Our target is 3-oxoacyl-[acyl-carrier-protein] reductase from Pseudomonadota, an enzyme of bacterial fatty acid synthesis, and the sequence shown may be one domain of it.

Target sequence: MLPDILINNAGITSDQIFLRMKDEEWDKVIDTNLNGVFNLSKIFVKNMIKNKKGRIINISSISGLMGNPGQVNYSSSKSALNGFTKSLAKELGSRNITVNCVAPGYIDTDMTSFLDEDSKKQIEKSIPLGRLGSGEDISKLVAFLASDEASYITGQTISIDGGLLMY

Against it we set a minibinder of 76 residues.

Starting design: MKTNYELIKEILEKAGKKADFEPSDLLVLIGSPSDKPFASFFDTLDGFEKVGEPEPLPDPNSKNPIFVRFFRRKKQ

Predicted structure:
Amino acid sequence: MLPDILINNAGITSDQIFLRMKDEEWDKVIDTNLNGVFNLSKIFVKNMIKNKKGRIINISSISGLMGNPGQVNYSSSKSALNGFTKSLAKELGSRNITVNCVAPGYIDTDMTSFLDEDSKKQIEKSIPLGRLGSGEDISKLVAFLASDEASYITGQTISIDGGLLMY
Amino acid sequence: MKTNYELIKEILEKAGKKADFEPSDLLVLIGSPSDKPFASFFDTLDGFEKVGEPEPLPDPNSKNPIFVRFFRRKKQ
């Protein structure tokens, strides 16, 4: 039987400098990006445990690893996925379930459409591969982590960012 | 205990949709639309194909809806 695969890709931003950040801006981001992952993982993990096979892949962000000004809420929510992933991977390893985290860098999506050309060029200069990533760059890594070929990879956070952040 | 296929089928039926897919072929993909569109990382997923449209997953413990998109394994 092929494994069930859960990809937790919930993510919103509500950027604000810390001094002006409202409770709602904090609560909304934490509820969606962290509590949403917890709630949905609880629903789907039960069958994976019974069947002794599964893949859980949590989509974090490089912001959760490096932080960004105005993103205390977002960076906190995405950083928390690292601990969530590690703890759950240790708990589920005996059930042949892998739990991993993917941390994308700057990806050319609707979320980056607000950048002017000069800002985009500055970002690309900071990226060793010299370009923004694509959704396809991310989905290919996720497909690999979900595959049987990745059965010995668990509890990891893997940045996919063109070399922007090395740790 | 319900299988993950049965749980997904219930989500789709509650949304007024009918799932026409095999139980062993499902991938659960989660996004939460807000004031911004869902990130398009998963317009494609190697070895998989989309099933239906994203569906809201109501959660009485959350103030924000979570939308779920489904994929199934491509046949060789």
């Amino acid at each position: 039987m092929l494994p069930d695969i859960l990809i937790n890709n919930a993510g919103i931003t509500s950027d604000q400098i810390f001094l002006r950040m409202k409770d709602e801006e904090w609560d909304k981001v934490i509820d969606t990006n962290l509590n949403g992952v917890f709630n949905l993982s609880k629903i789907f993990v039960k069958n994976m445990i019974k069947n002794k096979k599964g893949r859980i892949i949590n989509i974090s962000s490089i912001s959760g690893l490096m932080g960004n000004p105005g993103q205390v809420n977002y960076s906190s929510s995405k950083s928390a996925l690292n601990g969530f992933t590690k703890s759950l991977a240790k708990e589920l390893g005996s059930r042949n379930i892998t739990v991993n985290c993917v941390a994308p860098g700057y990806i050319d999506t609707d979320m980056t459409s607000f950048l002017d050309e000069d800002s985009k060029k500055q970002i690309e200069k900071s990226i060793p591969l010299g370009r923004l990533g694509s959704g396809e760059d991310i989905s290919k890594l996720v497909a690999f982590l979900a595959s049987d070929e990745a059965s010995y990879i668990t509890g990891q956070t893997i940045s996919i960012d063109g070399g922007l952040l090395m740790y | 205990m319900k299988t993950n296929y049965e749980l997904i089928k219930e989500i789709l039926e509650k949304a007024g949709k009918k799932a026409d897919f095999e139980p062993s072929d499902l991938l659960v993909l989660i996004g939460s639309p807000s004031d911004k569109p869902f990130a398009s990382f998963f317009d494609t997923l190697d070895g998989f194909e989309k099933v239906g449209e994203p569906e809201p997953l109501p959660d009485p413990n959350s103030k924000n809806p979570i939308f779920v998109r489904f994929f199934r394994r491509k046949k060789q």

How does this design sit? In the model, Ile8 on the binder's first helix packs against the target's Phe44, and Phe48 on its second strand rests on the target's Ile5. Between them in sequence runs a loop rich in aromatics. There Phe38 meets the target's Asn9, Phe41 reaches Pro104, Ile107, Thr109 and Ile138, and Phe42 lies among Ile7, Asn9, Ile59, Ser139 and Val142. Leu45 packs on Ser139 and Ala143, and further along Ser62 hydrogen-bonds to Asp31. The surface is therefore partly greasy and partly polar, with charges such as Asp4, Lys53 and Glu136 around it. Structures and effects alike are computed, not measured: each effect comes from comparing how a structure predictor rates the two interfaces.

We take one candidate at a time and compare it with the template, the best design so far.

Problem: The first candidate carries a single substitution, F48W. Phe48 sits on strand 2 of the binder and packs on the target's Ile5. Indicate whether F48W raises, lowers, or preserves binding to the target.

Solution: It is predicted to raise it. Trp48 still packs on Ile5. Nearby, the binder's Pro23 now packs on Met1 and pairs backbone to backbone with Asp4, while Leu26 packs on Pro3. The likely reason is size: tryptophan offers a larger aromatic surface to a greasy patch. F48W is carried into the template.

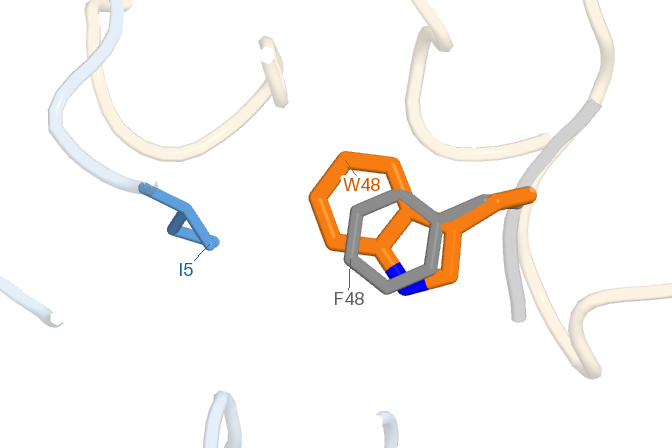
F48W in close-up, with the old side chain in gray, the new one in orange and the target's Ile5 in blue. These views use one predicted model apiece and draw its polar contacts as dashes; the discussion ignores those that don't recur across predictions.

Problem: The next candidate combines L27R, K36Q, S40F and T44N. Leu27, on strand 1, packs on the target's Ile5 and Ile7. Lys36 lies loosely near Asp110, and Ser40 near Thr109 and Gly135. Thr44 hydrogen-bonds to Ser139 through its backbone. Should this set be avoided?

Solution: Yes, binding is predicted to drop, and the template stays as it was. Arg27 forms a salt bridge with Asp4, but it also comes close to Lys53, which has the same charge, and its packing on Ile5 and Ile7 is gone. The binder shifts, and the contacts of Pro23 and Leu26 with the target's first residues disappear. Gln36 and Phe40 hold nothing steadily, and Asn44 has only a light touch on Ser139. Putting a charge where a greasy side chain was buried may be part of the trouble, but four substitutions came together and none can be singled out.

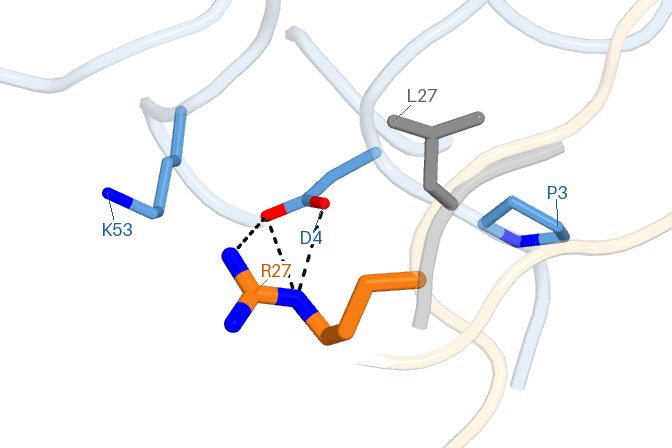
L27R in close-up, the old binder laid onto the new pose, with the target's Pro3, Asp4 and Lys53.

Problem: Now take F41Y, L45I, N64S and F70Y together. In the template, Phe41 packs on Pro104, Ile107 and Ile138, and its backbone hydrogen-bonds to Ser139. Leu45 packs on Ser139 and Ala143. Asn64 lies lightly against Ile12, Lys28 and Thr32, and Phe70 packs on Pro3. Report the expected binding outcome relative to the template.

Solution: Likely impaired, by prediction, so the template is unchanged. Tyr41 actually touches more residues, adding Ile59 and Thr109, but its backbone bond to Ser139 is lost. Ile45 keeps only Ala143, while Ser64 and Tyr70 keep no steady contact. The loss may come from several small retreats at once; the set doesn't tell us which matters most.

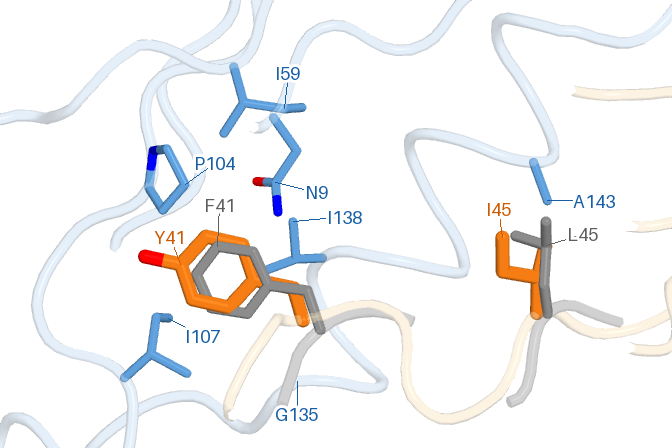
F41Y and L45I in close-up, with the target's Asn9, Ile59, Pro104, Ile107, Gly135, Ile138 and Ala143.

Problem: This candidate has one substitution, V28I. Val28 is in the middle of strand 1. Its side chain packs on the target's Pro3, Leu6 and Phe44, and its backbone pairs with Ile5 and Ile7. Indicate whether V28I raises, lowers, or preserves binding.

Solution: It is predicted to preserve it, and the template stays. Ile28 makes the same contacts and the same backbone pairing. Isoleucine is only slightly larger than valine and just as greasy, which probably explains why so little changes.

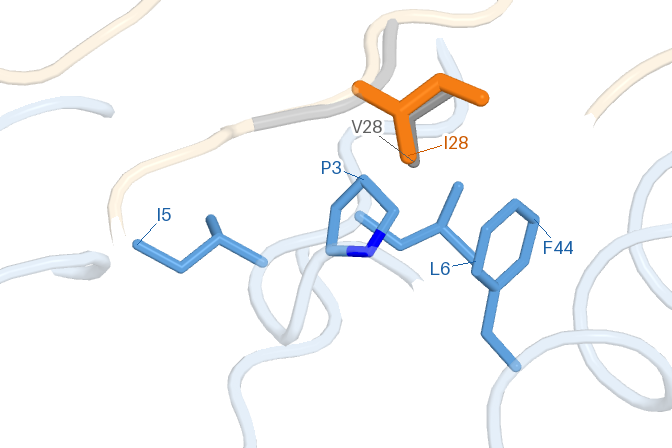
V28I in close-up, with the target's Pro3, Ile5, Leu6 and Phe44.

Problem: L27R returns, this time alone. Leu27 still packs on the target's Ile5 and Ile7. Should L27R be avoided?

Solution: Yes, binding is again predicted to drop, and the template stands. Arg27 once more pairs with Asp4 and comes close to Lys53. The binder shifts, Val28 moves onto Ile5, Leu29 onto Pro3, and the contacts of Pro23 and Leu26 vanish. With no other substitution present, the predicted loss belongs to L27R. The salt bridge apparently does not repay the lost greasy packing and the nearby like charge.

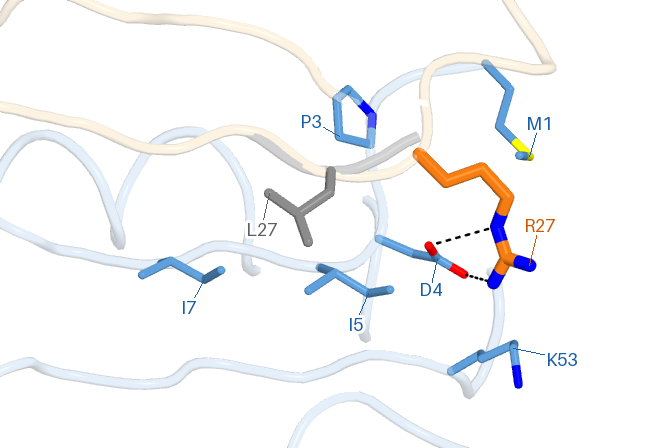
L27R on its own in close-up, with the target's Met1, Pro3, Asp4, Ile5, Ile7 and Lys53.

Problem: Consider I8Y with V28D. Ile8, on helix 1, packs on the target's Ile43 and Phe44. Val28 has the packing and backbone pairing we have just seen. Report the expected binding outcome relative to the template.

Solution: Likely impaired, according to the model; the template is kept. Tyr8 turns to Asn39 and Leu40, and Tyr5 and Lys9 gain contacts with Lys42 and Ile43. Asp28, however, keeps only a faint contact with Ile7, and its backbone pairing is gone. Leu27 also leaves Ile7, and Ile30 loses its backbone bond with Ala10. A charged aspartate is a poor match for Pro3, Leu6 and Phe44, a plausible cause, though I8Y came with it.

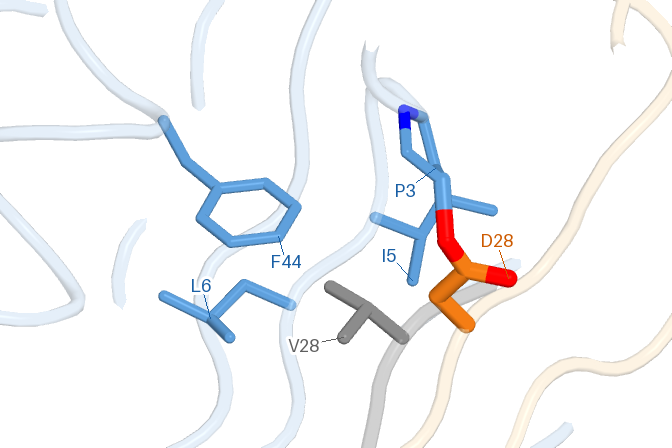
V28D in close-up, with the target's Pro3, Ile5, Leu6 and Phe44.

Problem: Strand 1 is now altered at three places, L26M, L27V and L29F, along with K36R in the loop. Leu26 packs on the target's Pro3, Leu27 on Ile5 and Ile7, and Leu29 on Ile7, while Lys36 lies loosely by Asp110. Indicate whether the set raises, lowers, or preserves binding.

Solution: It is predicted to lower it, and the template remains. Met26 now packs on Ile5 and Ile7. Val27 takes over Pro3, Leu6 and Phe44, with the backbone pairing that Val28 had. Phe29 packs on Leu6, Leu40 and Phe44, and Arg36 touches Thr109 and Asp110 only lightly. Each strand residue seems to do its next neighbor's former job, as if the strand had slipped by one position. Many greasy contacts survive, so the contacts alone do not explain the loss.

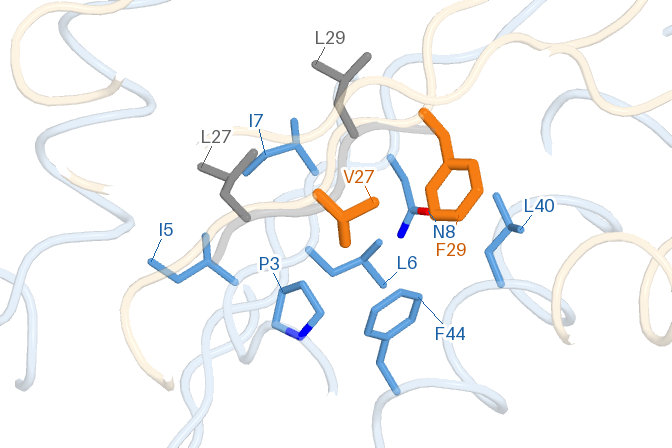
L29F and L27V in close-up, with the target's Pro3, Ile5, Leu6, Ile7, Asn8, Leu40 and Phe44.

Problem: Next comes F41L with D46N. Phe41 packs on Pro104, Ile107 and Ile138 and bonds to Ser139 through its backbone. Asp46 sits close to the target's Glu136, negative beside negative. Should this pair be avoided?

Solution: Yes, by prediction binding drops, and the template holds. Leu41 packs on Ile138 alone. Asn46 removes the like charge but finds only a slight contact with Ala143, and elsewhere Asn61 packs on Asp31. Leucine may cost the loop aromatic surface without bringing anything polar in exchange, but the pair was not separated.

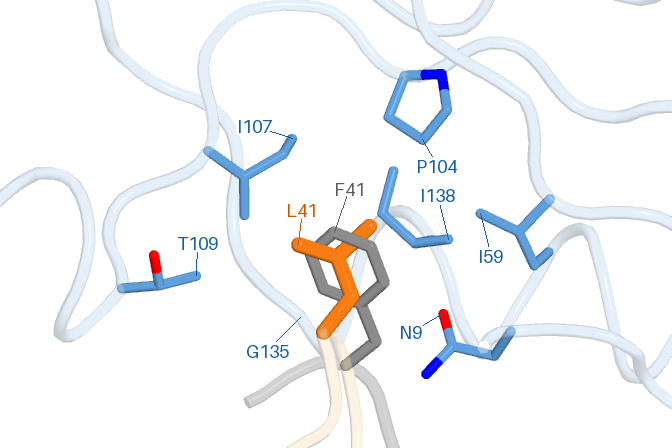
F41L in close-up, with the target's Asn9, Ile59, Pro104, Ile107, Thr109, Gly135 and Ile138.

Problem: Position 46 comes up again, now as D46P, together with R69Q. Asp46 still faces Glu136, and Arg69, on strand 3, has no steady contact with the target. Report the expected binding outcome relative to the template.

Solution: Likely improved, the prediction says, and both substitutions enter the template. Pro46 packs on Ser139, Lys140 and Ala143, and Phe38 gains Met111. Gln69, like Arg69, touches nothing steadily. Replacing a repelled charge with a compact, uncharged side chain is the likeliest reason, though R69Q was not tested apart from it.

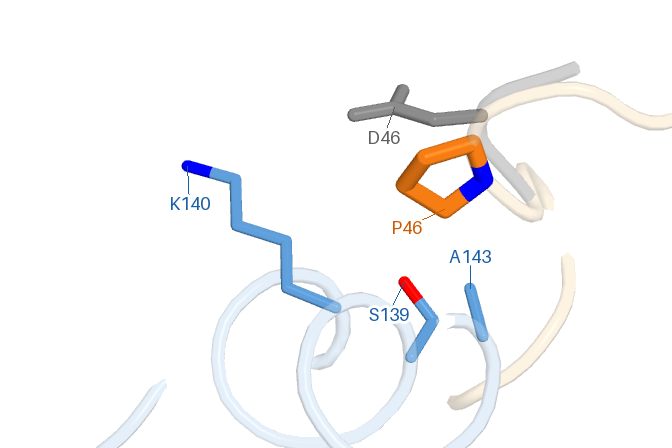
D46P in close-up, with the target's Ser139, Lys140 and Ala143.

Problem: F41L appears again, now with L45E. In the current template Phe41 packs on Ile59, Pro104, Ile107, Thr109 and Ile138, and Leu45 on Ser139 and Ala143. Indicate whether the pair raises, lowers, or preserves binding.

Solution: It is expected to lower it, and the template is unchanged. Leu41 now packs only on Gly135. Glu45 keeps Leu45's contacts and even adds a hydrogen bond to Ser139. Phe38 exchanges Met111 for Ile138, while Phe42 loses Asn9 and Ile59. Glu45 also brings a negative charge to a part of the target that already carries Glu136, which may count against it. Neither substitution can be blamed alone.

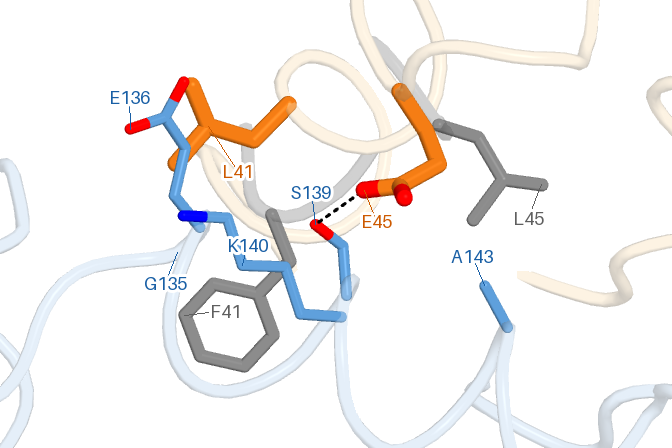
F41L and L45E in close-up, the old binder laid onto the new pose, with the target's Gly135, Glu136, Ser139, Lys140 and Ala143.

Problem: Four substitutions follow: L27I, L57A, N61Y and R73Q. Leu27 packs on Ile5 and Ile7. The other three have only light contacts, Leu57 with Leu40, Asn61 with Asp31 and Arg73 with Ile5. Should the set be avoided?

Solution: Yes, binding is predicted to fall, and the template stays. Ile27 keeps both contacts and Tyr61 packs on Asp31, but Ala57 and Gln73 lose their light ones. Leu12 gains Pro3 and Ser24 gains Met1, while Pro23 loses Met1 and its backbone bond with Asp4, and Phe38 loses Met111. Gains and losses are mixed, and the contacts do not point to a culprit.

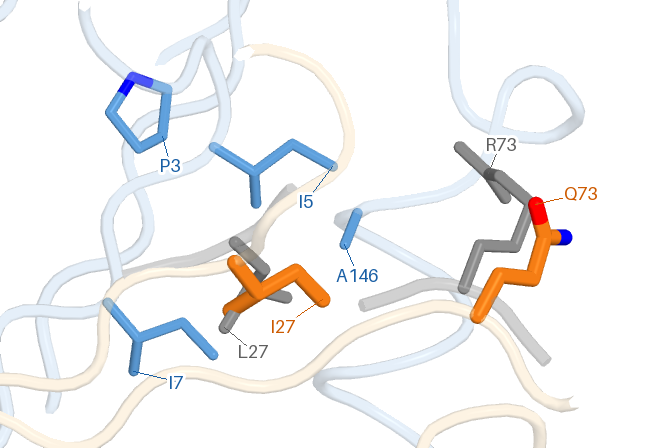
L27I and R73Q in close-up, with the target's Pro3, Ile5, Ile7 and Ala146.

Problem: Another four: I8H, L27N, L45Y and N61M. Ile8 packs on Ile43 and Phe44, Leu27 on Ile5 and Ile7, and Leu45 on Ser139 and Ala143, while Asn61 lies lightly by Asp31. Report the expected binding outcome relative to the template.

Solution: Likely impaired, on the model's reckoning, so nothing is carried forward. His8 has only slight contact with Leu40 and Ile43, Asn27 keeps Ile5 but not Ile7, and Met61 holds nothing. Tyr45 does pack on Ile7, Val142 and Ala143. Lys9 gains Ile43 but nears the like-charged Lys46, and Phe42 loses Ile59. Polar side chains at two greasy positions, 8 and 27, are a reasonable suspicion, not a proof.

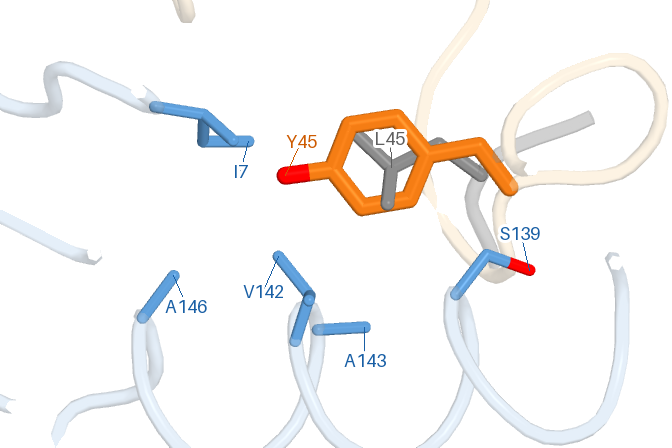
L45Y in close-up, with the target's Ile7, Ser139, Val142, Ala143 and Ala146.

Problem: Now N4Q, L29I, I30T and F41N arrive together. Asn4 lies lightly by Leu40 and Ile43, and Leu29 packs on Ile7. Ile30 packs on Leu6 and Leu40 and pairs through its backbone with Ile7, Asn9 and Ala10. Phe41 still packs on Ile59, Pro104, Ile107, Thr109 and Ile138. Indicate whether the set raises, lowers, or preserves binding.

Solution: It is predicted to raise it, and all four join the template. Thr30 keeps backbone bonds to Ile7, Asn9 and Ala10, still packs on Leu40, and its side chain adds hydrogen bonds to the backbone of Asn9 and Ala10. Ile29 packs on Ile7 and Asn9, and Gln4 stays in light contact. Asn41 packs on just Gly135 and Ile138. Elsewhere Phe42 gains Ile138, Leu57 gains Leu40 and Asp59 hydrogen-bonds to Asn39, while Phe38 loses Met111. The new polar bonds at Thr30 are a likely contributor, but the credit belongs to the set.

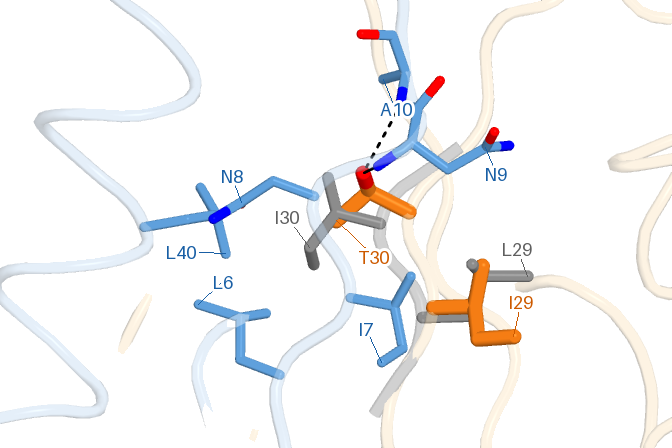
I30T and L29I in close-up, with the target's Leu6, Ile7, Asn8, Asn9, Ala10 and Leu40.

Problem: Consider L12A, S24T, A39V and N64S. Leu12 lies lightly by Met1 and Pro3, and Ala39 by Asn9. Ser24 bonds to Asp4 through its backbone. Asn64 packs on Lys28, and its side chain bonds to that residue's backbone. Should the set be avoided?

Solution: Not necessarily; it is predicted to be neutral, and the template is kept. Ala12 and Val39 stay in light contact. Thr24 loses its backbone bond, Pro23 loses its contacts with Asp4, and Ser64 no longer holds Lys28. Those losses would suggest a weaker interface, so the contacts do not explain the even result.

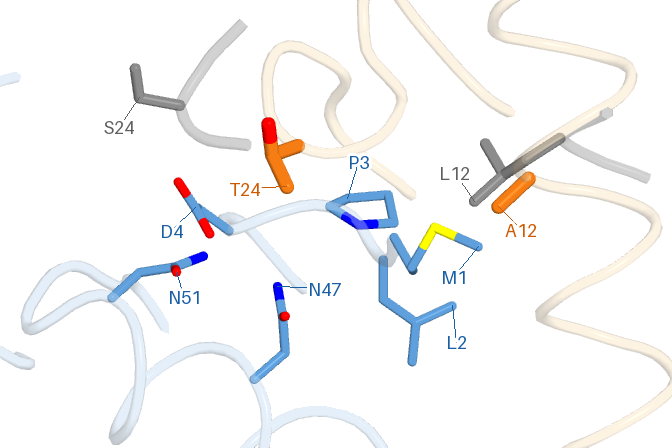
S24T and L12A in close-up, the old binder laid onto the new pose, with the target's Met1, Leu2, Pro3, Asp4, Asn47 and Asn51.

Problem: T44N is now tried alone. Thr44 hydrogen-bonds to Ser139 through its backbone. Report the expected binding outcome relative to the template.

Solution: Likely comparable, by prediction, and the template stays as it is. Asn44 makes the same bond. Because the backbone provides it, the side chain probably matters little here.

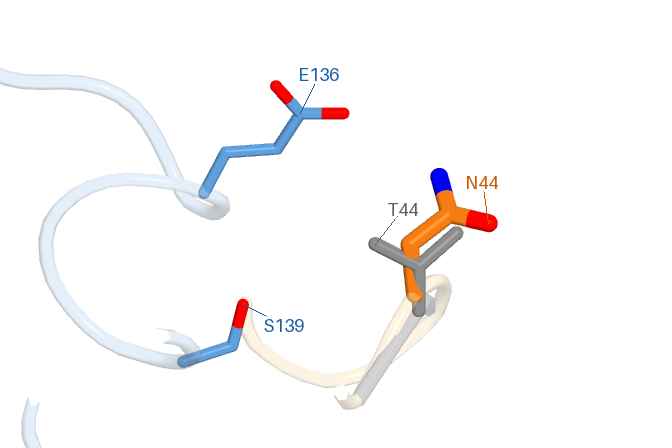
T44N in close-up, with the target's Glu136 and Ser139.

The best design overall is therefore the template that took in N4Q, L29I, I30T and F41N, on top of F48W, D46P and R69Q. It is predicted to be far better than the starting design.

Final design: MKTQYELIKEILEKAGKKADFEPSDLLVITGSPSDKPFASNFDTLPGWEKVGEPEPLPDPNSKNPIFVQFFRRKKQ

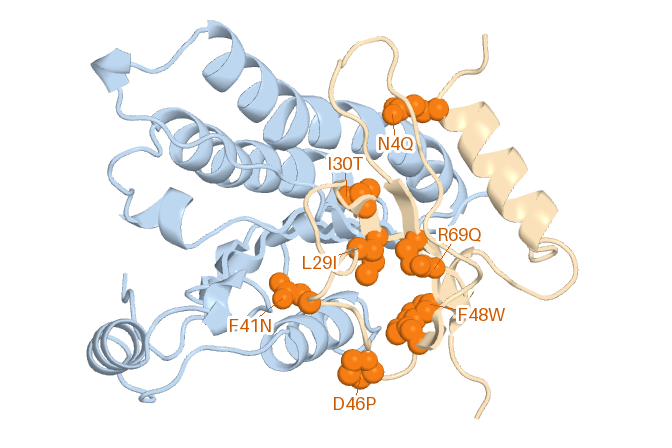
The whole final complex, target in pale blue and binder in pale orange, with the side chains that differ from the start as orange spheres.

What, then, does this target want from a binder? The predictions favor a greasy strand 1 laid along the target's residues 3 to 10. Leucine suits position 27: arginine there is predicted to hurt even alone, and isoleucine, valine and asparagine appear only in sets that lose. Position 28 takes valine or isoleucine, while aspartate sits in a losing pair. At position 30, threonine, which can both pack and hydrogen-bond, belongs to a winning set. Tryptophan at 48, against Ile5, is favored on its own evidence.

Around Ser139 and Ala143, leucine at 45 outlasts isoleucine, glutamate and tyrosine, though each came with company. Proline at 46 looks better than an acid facing Glu136. Position 41 is less settled: tyrosine and leucine appear in losing sets, asparagine in a winning one. On helix 1, isoleucine at 8 is the safer choice, since tyrosine and histidine occur only in losing sets. Position 44 seems free to vary between threonine and asparagine. Above all, the predictions advise against burying a charge in the greasy strand or setting like charges side by side, even when a new salt bridge or hydrogen bond seems to pay for it.